An antibody Fv against a ribosome silencing factor

A phenylalanine, sitting just after a serine-rich stretch of loop, was the landmark of our site. It belonged to the ribosome silencing factor from Desulfonatronovibrio, and our binder was an antibody Fv. Every structure and every outcome that follows was computed, and none was measured.

The target sequence: MNDKPESLKKVNIILNNKLKMLGGLLSDKKARDILLFNVSNYSSVFEGIIVATAHGNRHCRALADHLLDEIKKQNLEYLGMEGYQEGEWILLDLNEIIIHLFTEETRLFYNLEGFWTKGSKIELTETPGTNS

The starting design: VH: DVQLQESGPSLVKPSQTLSLTCSVTGDSIINDFWSWIRKFPGNRLEYMGYVAGLPGNRYNPSLKSRISITRDTSKNQYYLDLNSVTTEDTATYYCANIDLDYWGQGTLVTVSA VL: DIVLTQSPATLSVTPGNSVSLSCRASQSVSNSVHWYQQKSHESPRLLIKFLSVSQSGIPSRFSGSGSGTDFTLSINSVETEDFGMYFCQQGRNRRLTFGGGTKLEIK

Modelled complex:
């Protein structure tokens, strides 16, 4: 239904590339069930969302550490991180991208991807090497 | 359709805590993030913050140490607590979802000695 | 924070005439400008999202345009039901800010 201005189309390409790059990093570090959402066409507040599952608390913290290193290397905007010490649910705030890292038990309990898939504001999920 | 309704006191004394409730019907509050917005006399709107019920609540920096937004999924409600109010906090308070496409009716709160 | 400056503060119009409401951002918001209407005794109503995307149920006489820092809400053939306040809004970096509003009133 909605026509998008040309400038938003270019912004979506750049955002999608960042999501794929970060998702690929998570895949390389053995994160599971990686979901990449571009909601910039539907949300006036959120733009990119990444959800991934770690094998346990230590792995969750390790994934966050690896992401922080890559954020620094790529000079990505970074606003902060929450939940690192417990390692059950770590949120990394990259401003335009929010990354949620969960242990499997915590992810099932909070049903976070249900939040992003139910509101008809969900964009297609892309994982590294997969196109749908 | 999603509907939101604010409730709480209409009069609060300076230095007290303003506490408001937003009741949400037509969807579960776990399916969105939820905001508080206020409108001052003179029609200025201010975004106050949102609750996710998870890590990642975000508040307007101008309110940082005074504001708390919480939720109760069993009641399908979320809440605003604004501490240490002054007369400059007199405003109409609205609840809304994160994308601001569903709004409550608003509730006028007057802060007066 | 990104400041949105709306002009004019008040716009008087005879029903049937067309008007344009201005919103200027203190820095680029990449077309992420949204417009709300608020009639007396009502809550704000989202009219247009992302510069020019009309929301469901919004009359076609409302349209948005602009780029960079300068944005316009146009109302063709204003109807009596259109009188009220109009606000622009942006949400970059989850730091949502509103313009000061334009009051559209009957001439």
């Amino acid at each position: 239904m909605n026509d998008k201005p040309e400038s938003l189309k270019k912004v979506n390409i750049i955002l999608n590339n960042k999501l794929k790059m970060l998702g690929g990093l998570l895949s390389d570090k053995k994160a599971r069930d990686i979901l990449l959402f571009n909601v910039s066409n539907y949300s006036s507040v959120f733009e990119g969302i990444i959800v991934a599952t770690a094998h346990g608390n230590r792995h969750c913290r390790a994934l966050a550490d690896h992401l922080l290193d890559e954020i620094k290397k790529q000079n990505l905007e970074y606003l902060g991180m929450e939940g690192y010490q417990e390692g059950e649910w770590i949120l990394l705030d990259l401003n335009e991208i929010i990354i949620h890292l969960f242990t499997e038990e915590t992810r099932l309990f909070y049903n976070l991807e249900g939040f992003w898939t139910k509101g008809s504001k969900i964009e297609l999920t892309e994982t590294p090497g997969t196109n749908s | 359709d999603v509907q939101l309704q604010e409730s709480g006191p209409s009069l609060v004394k300076p230095s007290q805590t303003l506490s408001l409730t937003c009741s949400v019907t037509g969807d579960s509050i776990i399916n969105d993030f939820w905001s508080w917005i206020r409108k001052f006399p003179g029609n200025r709107l201010e975004y106050m913050g949102y609750v996710a019920g998870l890590p990642g609540n975000r508040y307007n920096p101008s309110l940082k140490s005074r504001i708390s937004i919480t939720r109760d999924t069993s009641k399908n409600q979320y809440y605003l607590d604004l501490n240490s109010v002054t007369t400059e906090d007199t405003a109409t308070y609205y609840c809304a979802n994160i994308d601001l496409d569903y709004w409550g009716q608003g509730t006028l709160v007057t802060v007066s000695a | 924070d990104i400041v949105l400056t709306q002009s004019p503060a008040t716009l008087s119009v005879t029903p049937g005439n067309s008007v344009s409401l201005s919103c200027r951002a203190s820095q680029s918001v990449s077309n992420s400008v949204h417009w709300y209407q608020q009639k007396s005794h009502e809550s704000p109503r989202l009219l247009i999202k992302f510069l020019s995307v009309s929301q469901s149920g919004i009359p076609s006489r409302f349209s948005g345009s602009g780029s960079g820092t300068d944005f316009t809400l146009s109302i063709n053939s204003v109807e009596t039901e259109d009188f009220g306040m109009y606000f622009c809004q942006q949400g970059r970096n989850r730091r949502l800010t509103f313009g000061g509003g334009t009051k559209l009133e009957i001439k």

Binder residues carry H: for the heavy chain or L: for the light chain, and residues without a prefix belong to the target. Numbering runs sequentially along each chain and follows no antibody scheme.

That phenylalanine was F46. In the starting model, H:F33, H:Y50 and H:I98 gathered around it, while H:D99 hydrogen-bonded to S43 and S44 in the same loop. Nearby, CDR-H2 reached strands bearing E82, W89 and D93. A script chose the mutations, and each variant was compared with the best design up to that point, which we call the working design.

1. We began with the variant carrying H:I98->V, which was predicted to outperform the starting design in binding the target. In CDR-H3, the isoleucine had rested against V45 and F46. Valine kept both partners and also reached F115. It is a carbon shorter but still branched and nonpolar, so it may have settled more easily into this hydrophobic patch. The variant became the working design.

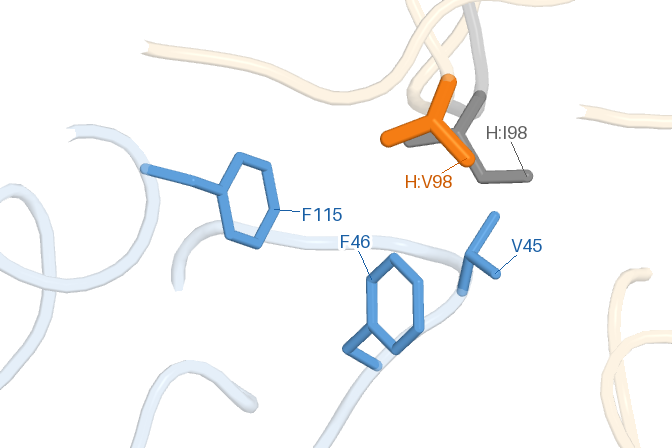
H:I98->V beside V45, F46 and F115, with the old side chain in gray, the new one in orange and target residues in blue. Only one of the repeated predictions is pictured each time, with dashes for its possible hydrogen bonds; the description keeps to bonds found in a majority of the models.

2. L:S32->N seemed to leave the predicted affinity about where it was. This CDR-L1 serine had made no lasting contact, whereas the longer asparagine formed a hydrogen bond to the backbone of S44. Why no benefit? Perhaps the bond merely replaced one that either group could have made with water. We kept the serine.

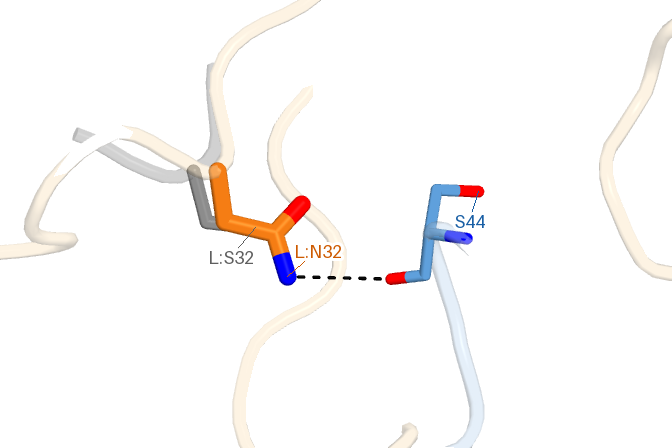
A close view of L:S32->N with S44.

3. With L:L96->Y, the computed binding was far worse than that of the working design. The CDR-L3 leucine had lain against V45, but with tyrosine the model could not place the binder with any confidence, so there were no new contacts to read. Plausibly, a rigid ring with a polar tip was too much for a space suited to an aliphatic side chain. The mutation was dropped.

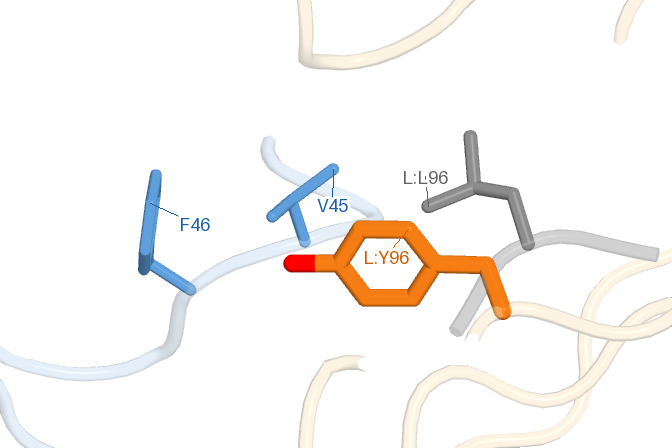
Position L:96 for L:L96->Y, drawn with V45 and F46.

4. H:G56->Y probably left the binder holding the target more tightly, according to the prediction. The CDR-H2 glycine had offered only a backbone hydrogen bond to E82. Tyrosine spread across G80, E82, L91 and D93 and hydrogen-bonded to D93, its ring and hydroxyl apparently suiting a surface that mixed nonpolar and acidic groups. The pose moved too. H:I30 came onto W89 and Y110, and H:F33 onto the target's I98, while H:F33 left W116, H:Y50 left F46 and H:P55 left W89. The gain may therefore have reflected the new seating as well as the ring itself. We carried the tyrosine forward.

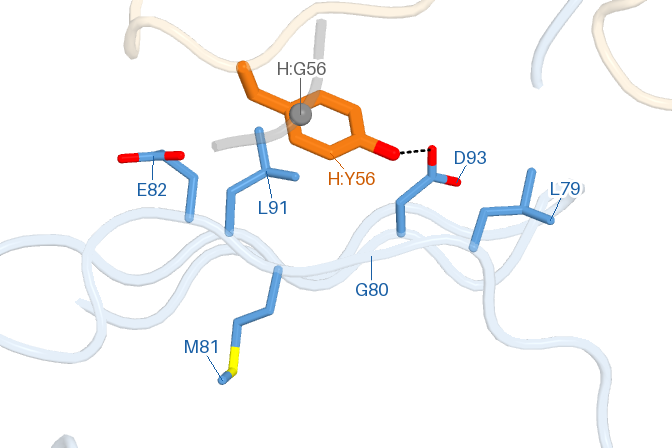
H:G56->Y with L79, G80, M81, E82, L91 and D93, the old binder overlaid on the new pose.

5. Predicted affinity after H:A52->L stood below that of the working design. This CDR-H2 alanine had only grazed L91, and leucine made proper contact with it. Elsewhere, H:Y50 returned to F46, and H:R58 formed a salt bridge with D93 and a hydrogen bond to the N95 backbone. However, H:I30 lost W89, H:F33 lost I98 and H:Y56 lost G80. The extra bulk seems to have unsettled its neighbours, so alanine stayed.

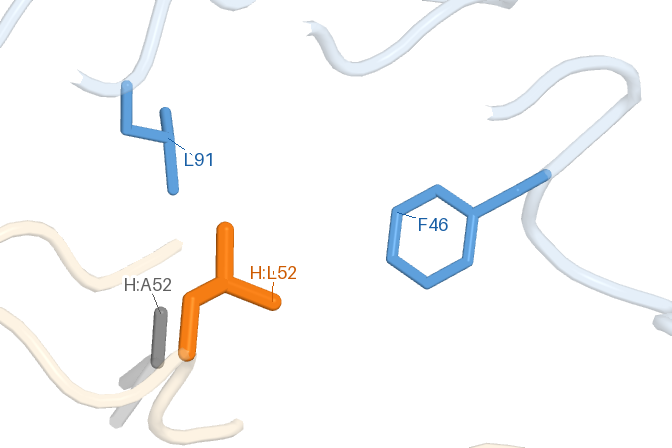
H:A52->L alongside F46 and L91.

6. Per the model, binding after L:L51->A moved upward relative to the working design. The leucine, in CDR-L2, had just brushed K4 near the target's N-terminus, and alanine had no stable partner at all. The contacts did not explain the improvement, although a hydrophobic side chain would have had little to gain beside a lysine. Alanine joined the working design.

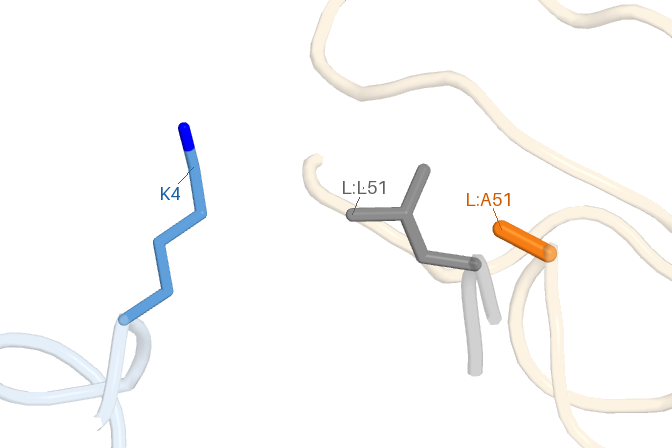
L:L51->A and the target's K4.

7. The variant carrying H:A52->V was predicted to underperform the working design by a wide margin. Where alanine had skimmed L91, valine skimmed L91, I98 and the target's H100 without settling against any of them. The pose shifted: H:F33 picked up F115, but H:I30 came off W89 and L112, and H:N31 came off F115. As with leucine, a larger residue here apparently cost CDR-H1 part of its grip. We left valine behind.

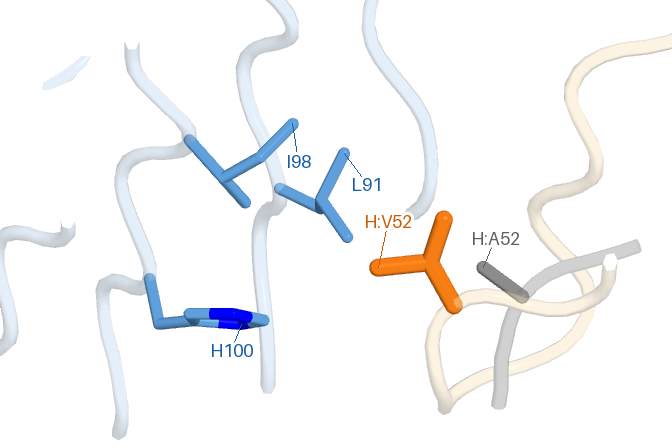
H:A52->V among the target's L91, I98 and H100.

8. H:R58->F seemed to diminish the modelled affinity sharply. In the working design, this CDR-H2 arginine lay against L79, whereas phenylalanine found no consistent contact. The binder also changed position, bringing H:D32 onto F115, H:F33 onto W116 and H:P55 onto W89, but pulling H:I30 away from W89, Y110 and L112. Arginine's flexible reach, and its charge near an acidic surface, may have helped hold the pose in a way a neutral ring could not. Arginine was retained.

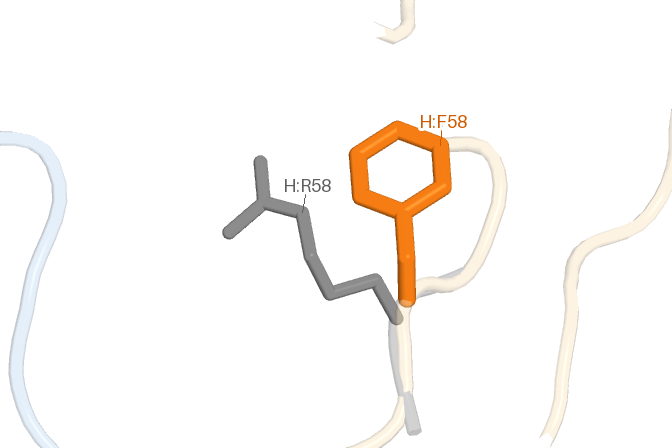
H:R58->F with the old binder overlaid on the new pose, and no target residue near enough to draw.

9. For H:F33->S, the computed interaction with the target came out far poorer than the working design's. The CDR-H1 phenylalanine had nestled against F46, L91 and I98, linking the target's loop to its strands. With serine, no reliable pose emerged. A small polar side chain could hardly cover that nonpolar patch, which suggested that the ring had been an anchor. We kept it.

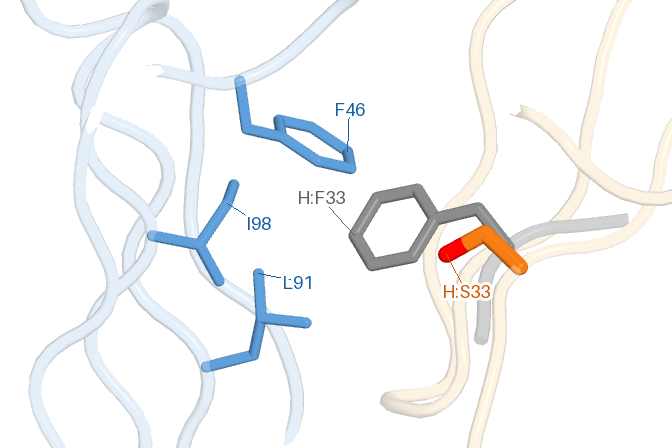
H:F33->S with F46, L91 and I98, the variant overlaid on the earlier design's pose.

10. L:L96->I probably tightened the binder's hold, as the model saw it. By this point the leucine no longer touched the target consistently, and isoleucine restored the contact with V45. H:R58 also gained a salt bridge to D93 and hydrogen bonds to the backbone and side chain of N95. In exchange, H:V98 left F46, H:D99 lost its hydrogen bond to the V45 backbone, and L:N93 lost its bond to N95. Set beside the tyrosine result, this suggested that the position needed a well-fitted aliphatic shape more than extra volume. Isoleucine entered the working design.

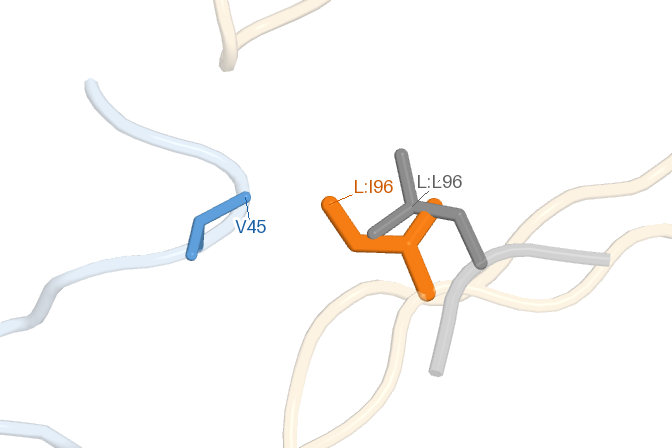
L:L96->I next to V45.

11. Predicted affinity after H:D101->E stood about level with that of the working design. The CDR-H3 aspartate had no regular partner on the target, and glutamate only just reached Y42, while L:R94 lost a backbone hydrogen bond to N95. Keeping the charge and adding a methylene at the rim apparently mattered little. Aspartate remained.

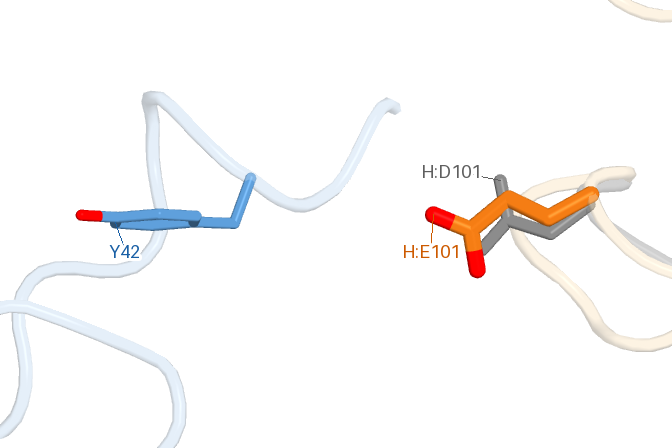
H:D101->E in relation to Y42.

12. H:A52->L came up again, now with L:A51 and L:I96 in place, and per the model binding moved steeply downward. Alanine had still only grazed L91, while leucine pressed on both F46 and L91. H:F33 gained F115, H:V98 regained F46 and L:R94 came against N95. But H:F33 lost L91 and I98, and H:I30 again lost W89. Our reading was that leucine competed for the patch that the phenylalanine served better. The mutation was not kept.

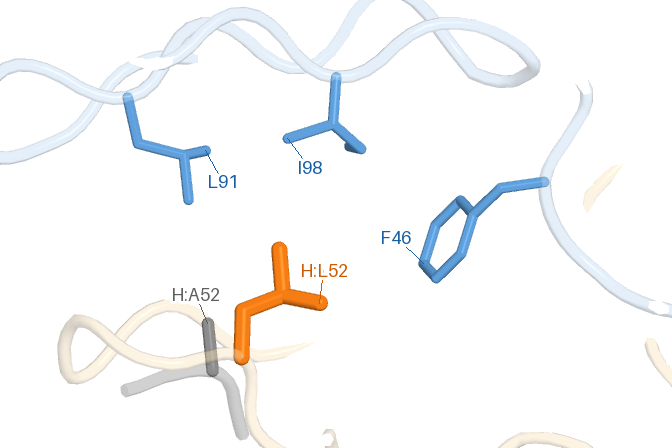
H:A52->L with F46, L91 and I98.

13. The variant carrying H:P55->N was predicted to roughly match the working design. The CDR-H2 proline had leaned on E82, which asparagine scarcely touched. H:F33 traded L91 for the target's H100, H:V98 reached F46 and L:R92 reached V45, while H:N31 left F115 and H:L54 left E82. These changes may simply have balanced, and proline's rigidity did not appear essential. The working design kept its proline.

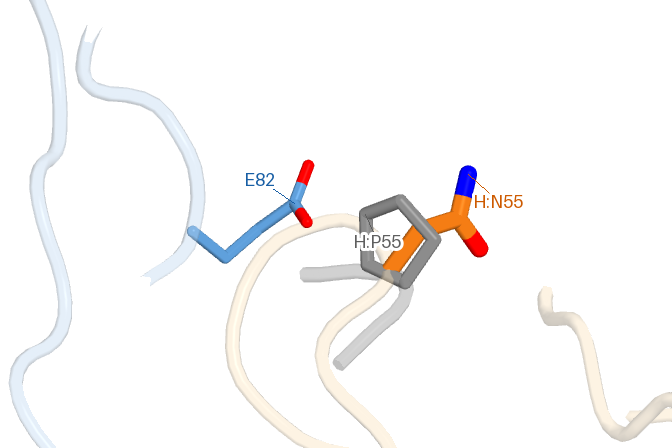
H:P55->N beside E82.

14. L:N93->S seemed to weaken the predicted binding. This CDR-L3 asparagine had been in only marginal contact with N95, and serine made no sustained contact. The telling change was on the other chain, where H:R58 lost its salt bridge to D93 and its hydrogen bonds to N95. The asparagine may have supported that polar network indirectly, so we retained it.

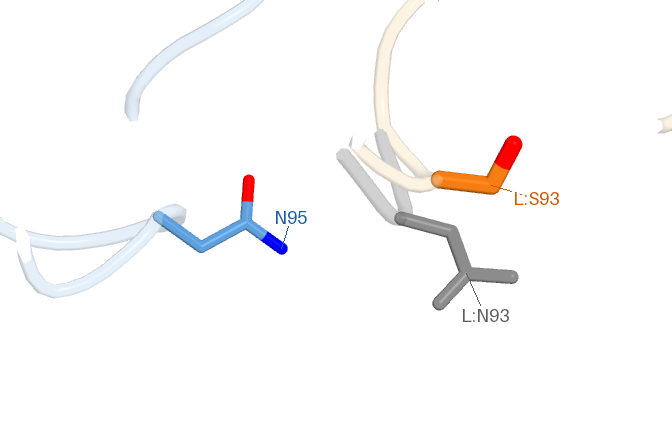
L:N93->S and the target's N95.

The best design overall was thus variant 10, which combined H:I98->V, H:G56->Y, L:L51->A and L:L96->I. It was predicted to bind far better than the starting design, and its interface was modelled with confidence.

The final design: VH: DVQLQESGPSLVKPSQTLSLTCSVTGDSIINDFWSWIRKFPGNRLEYMGYVAGLPYNRYNPSLKSRISITRDTSKNQYYLDLNSVTTEDTATYYCANVDLDYWGQGTLVTVSA VL: DIVLTQSPATLSVTPGNSVSLSCRASQSVSNSVHWYQQKSHESPRLLIKFASVSQSGIPSRFSGSGSGTDFTLSINSVETEDFGMYFCQQGRNRRITFGGGTKLEIK

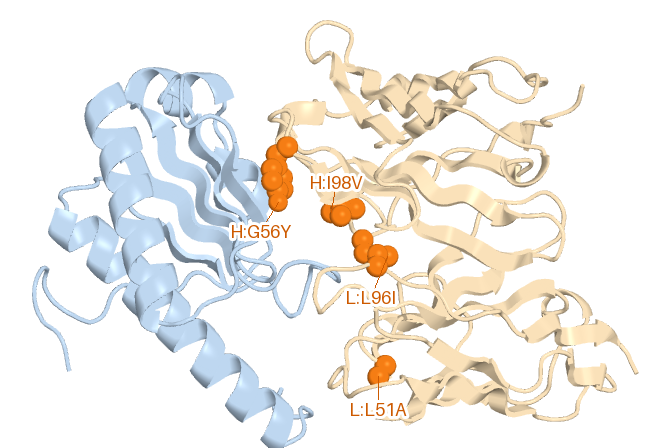
The whole final complex, with the target in pale blue, the binder in pale orange and side chains that differ from the start as orange spheres.

So what did this target want? The predictions favored an aromatic ring at H:33 over F46, L91 and I98, and a tyrosine at H:56 covering the neighbouring strands and hydrogen-bonding to D93. They favored arginine at H:58, facing D93 and N95, with asparagine preserved at L:93. Around V45 they preferred compact, branched aliphatic residues, valine at H:98 and isoleucine at L:96, and at L:51 they preferred alanine to leucine.

Other positions supported the final model without being varied. H:I30 and H:L54 lay against W89. H:D99, L:K49 and L:R92 hydrogen-bonded along the serine-rich loop, with L:F50 resting on it, and L:R92 and L:R94 paired with the acidic E47 and E77.

The predictions argued against enlarging H:A52, placing tyrosine at L:96 or phenylalanine at H:58, and swapping H:F33 or L:N93 for serine. The polar substitutions tried at L:32, H:55 and H:101 made little difference. A new contact alone was a poor guide, and among the large predicted losses that still gave a pose, the shared feature was H:I30 coming away from W89.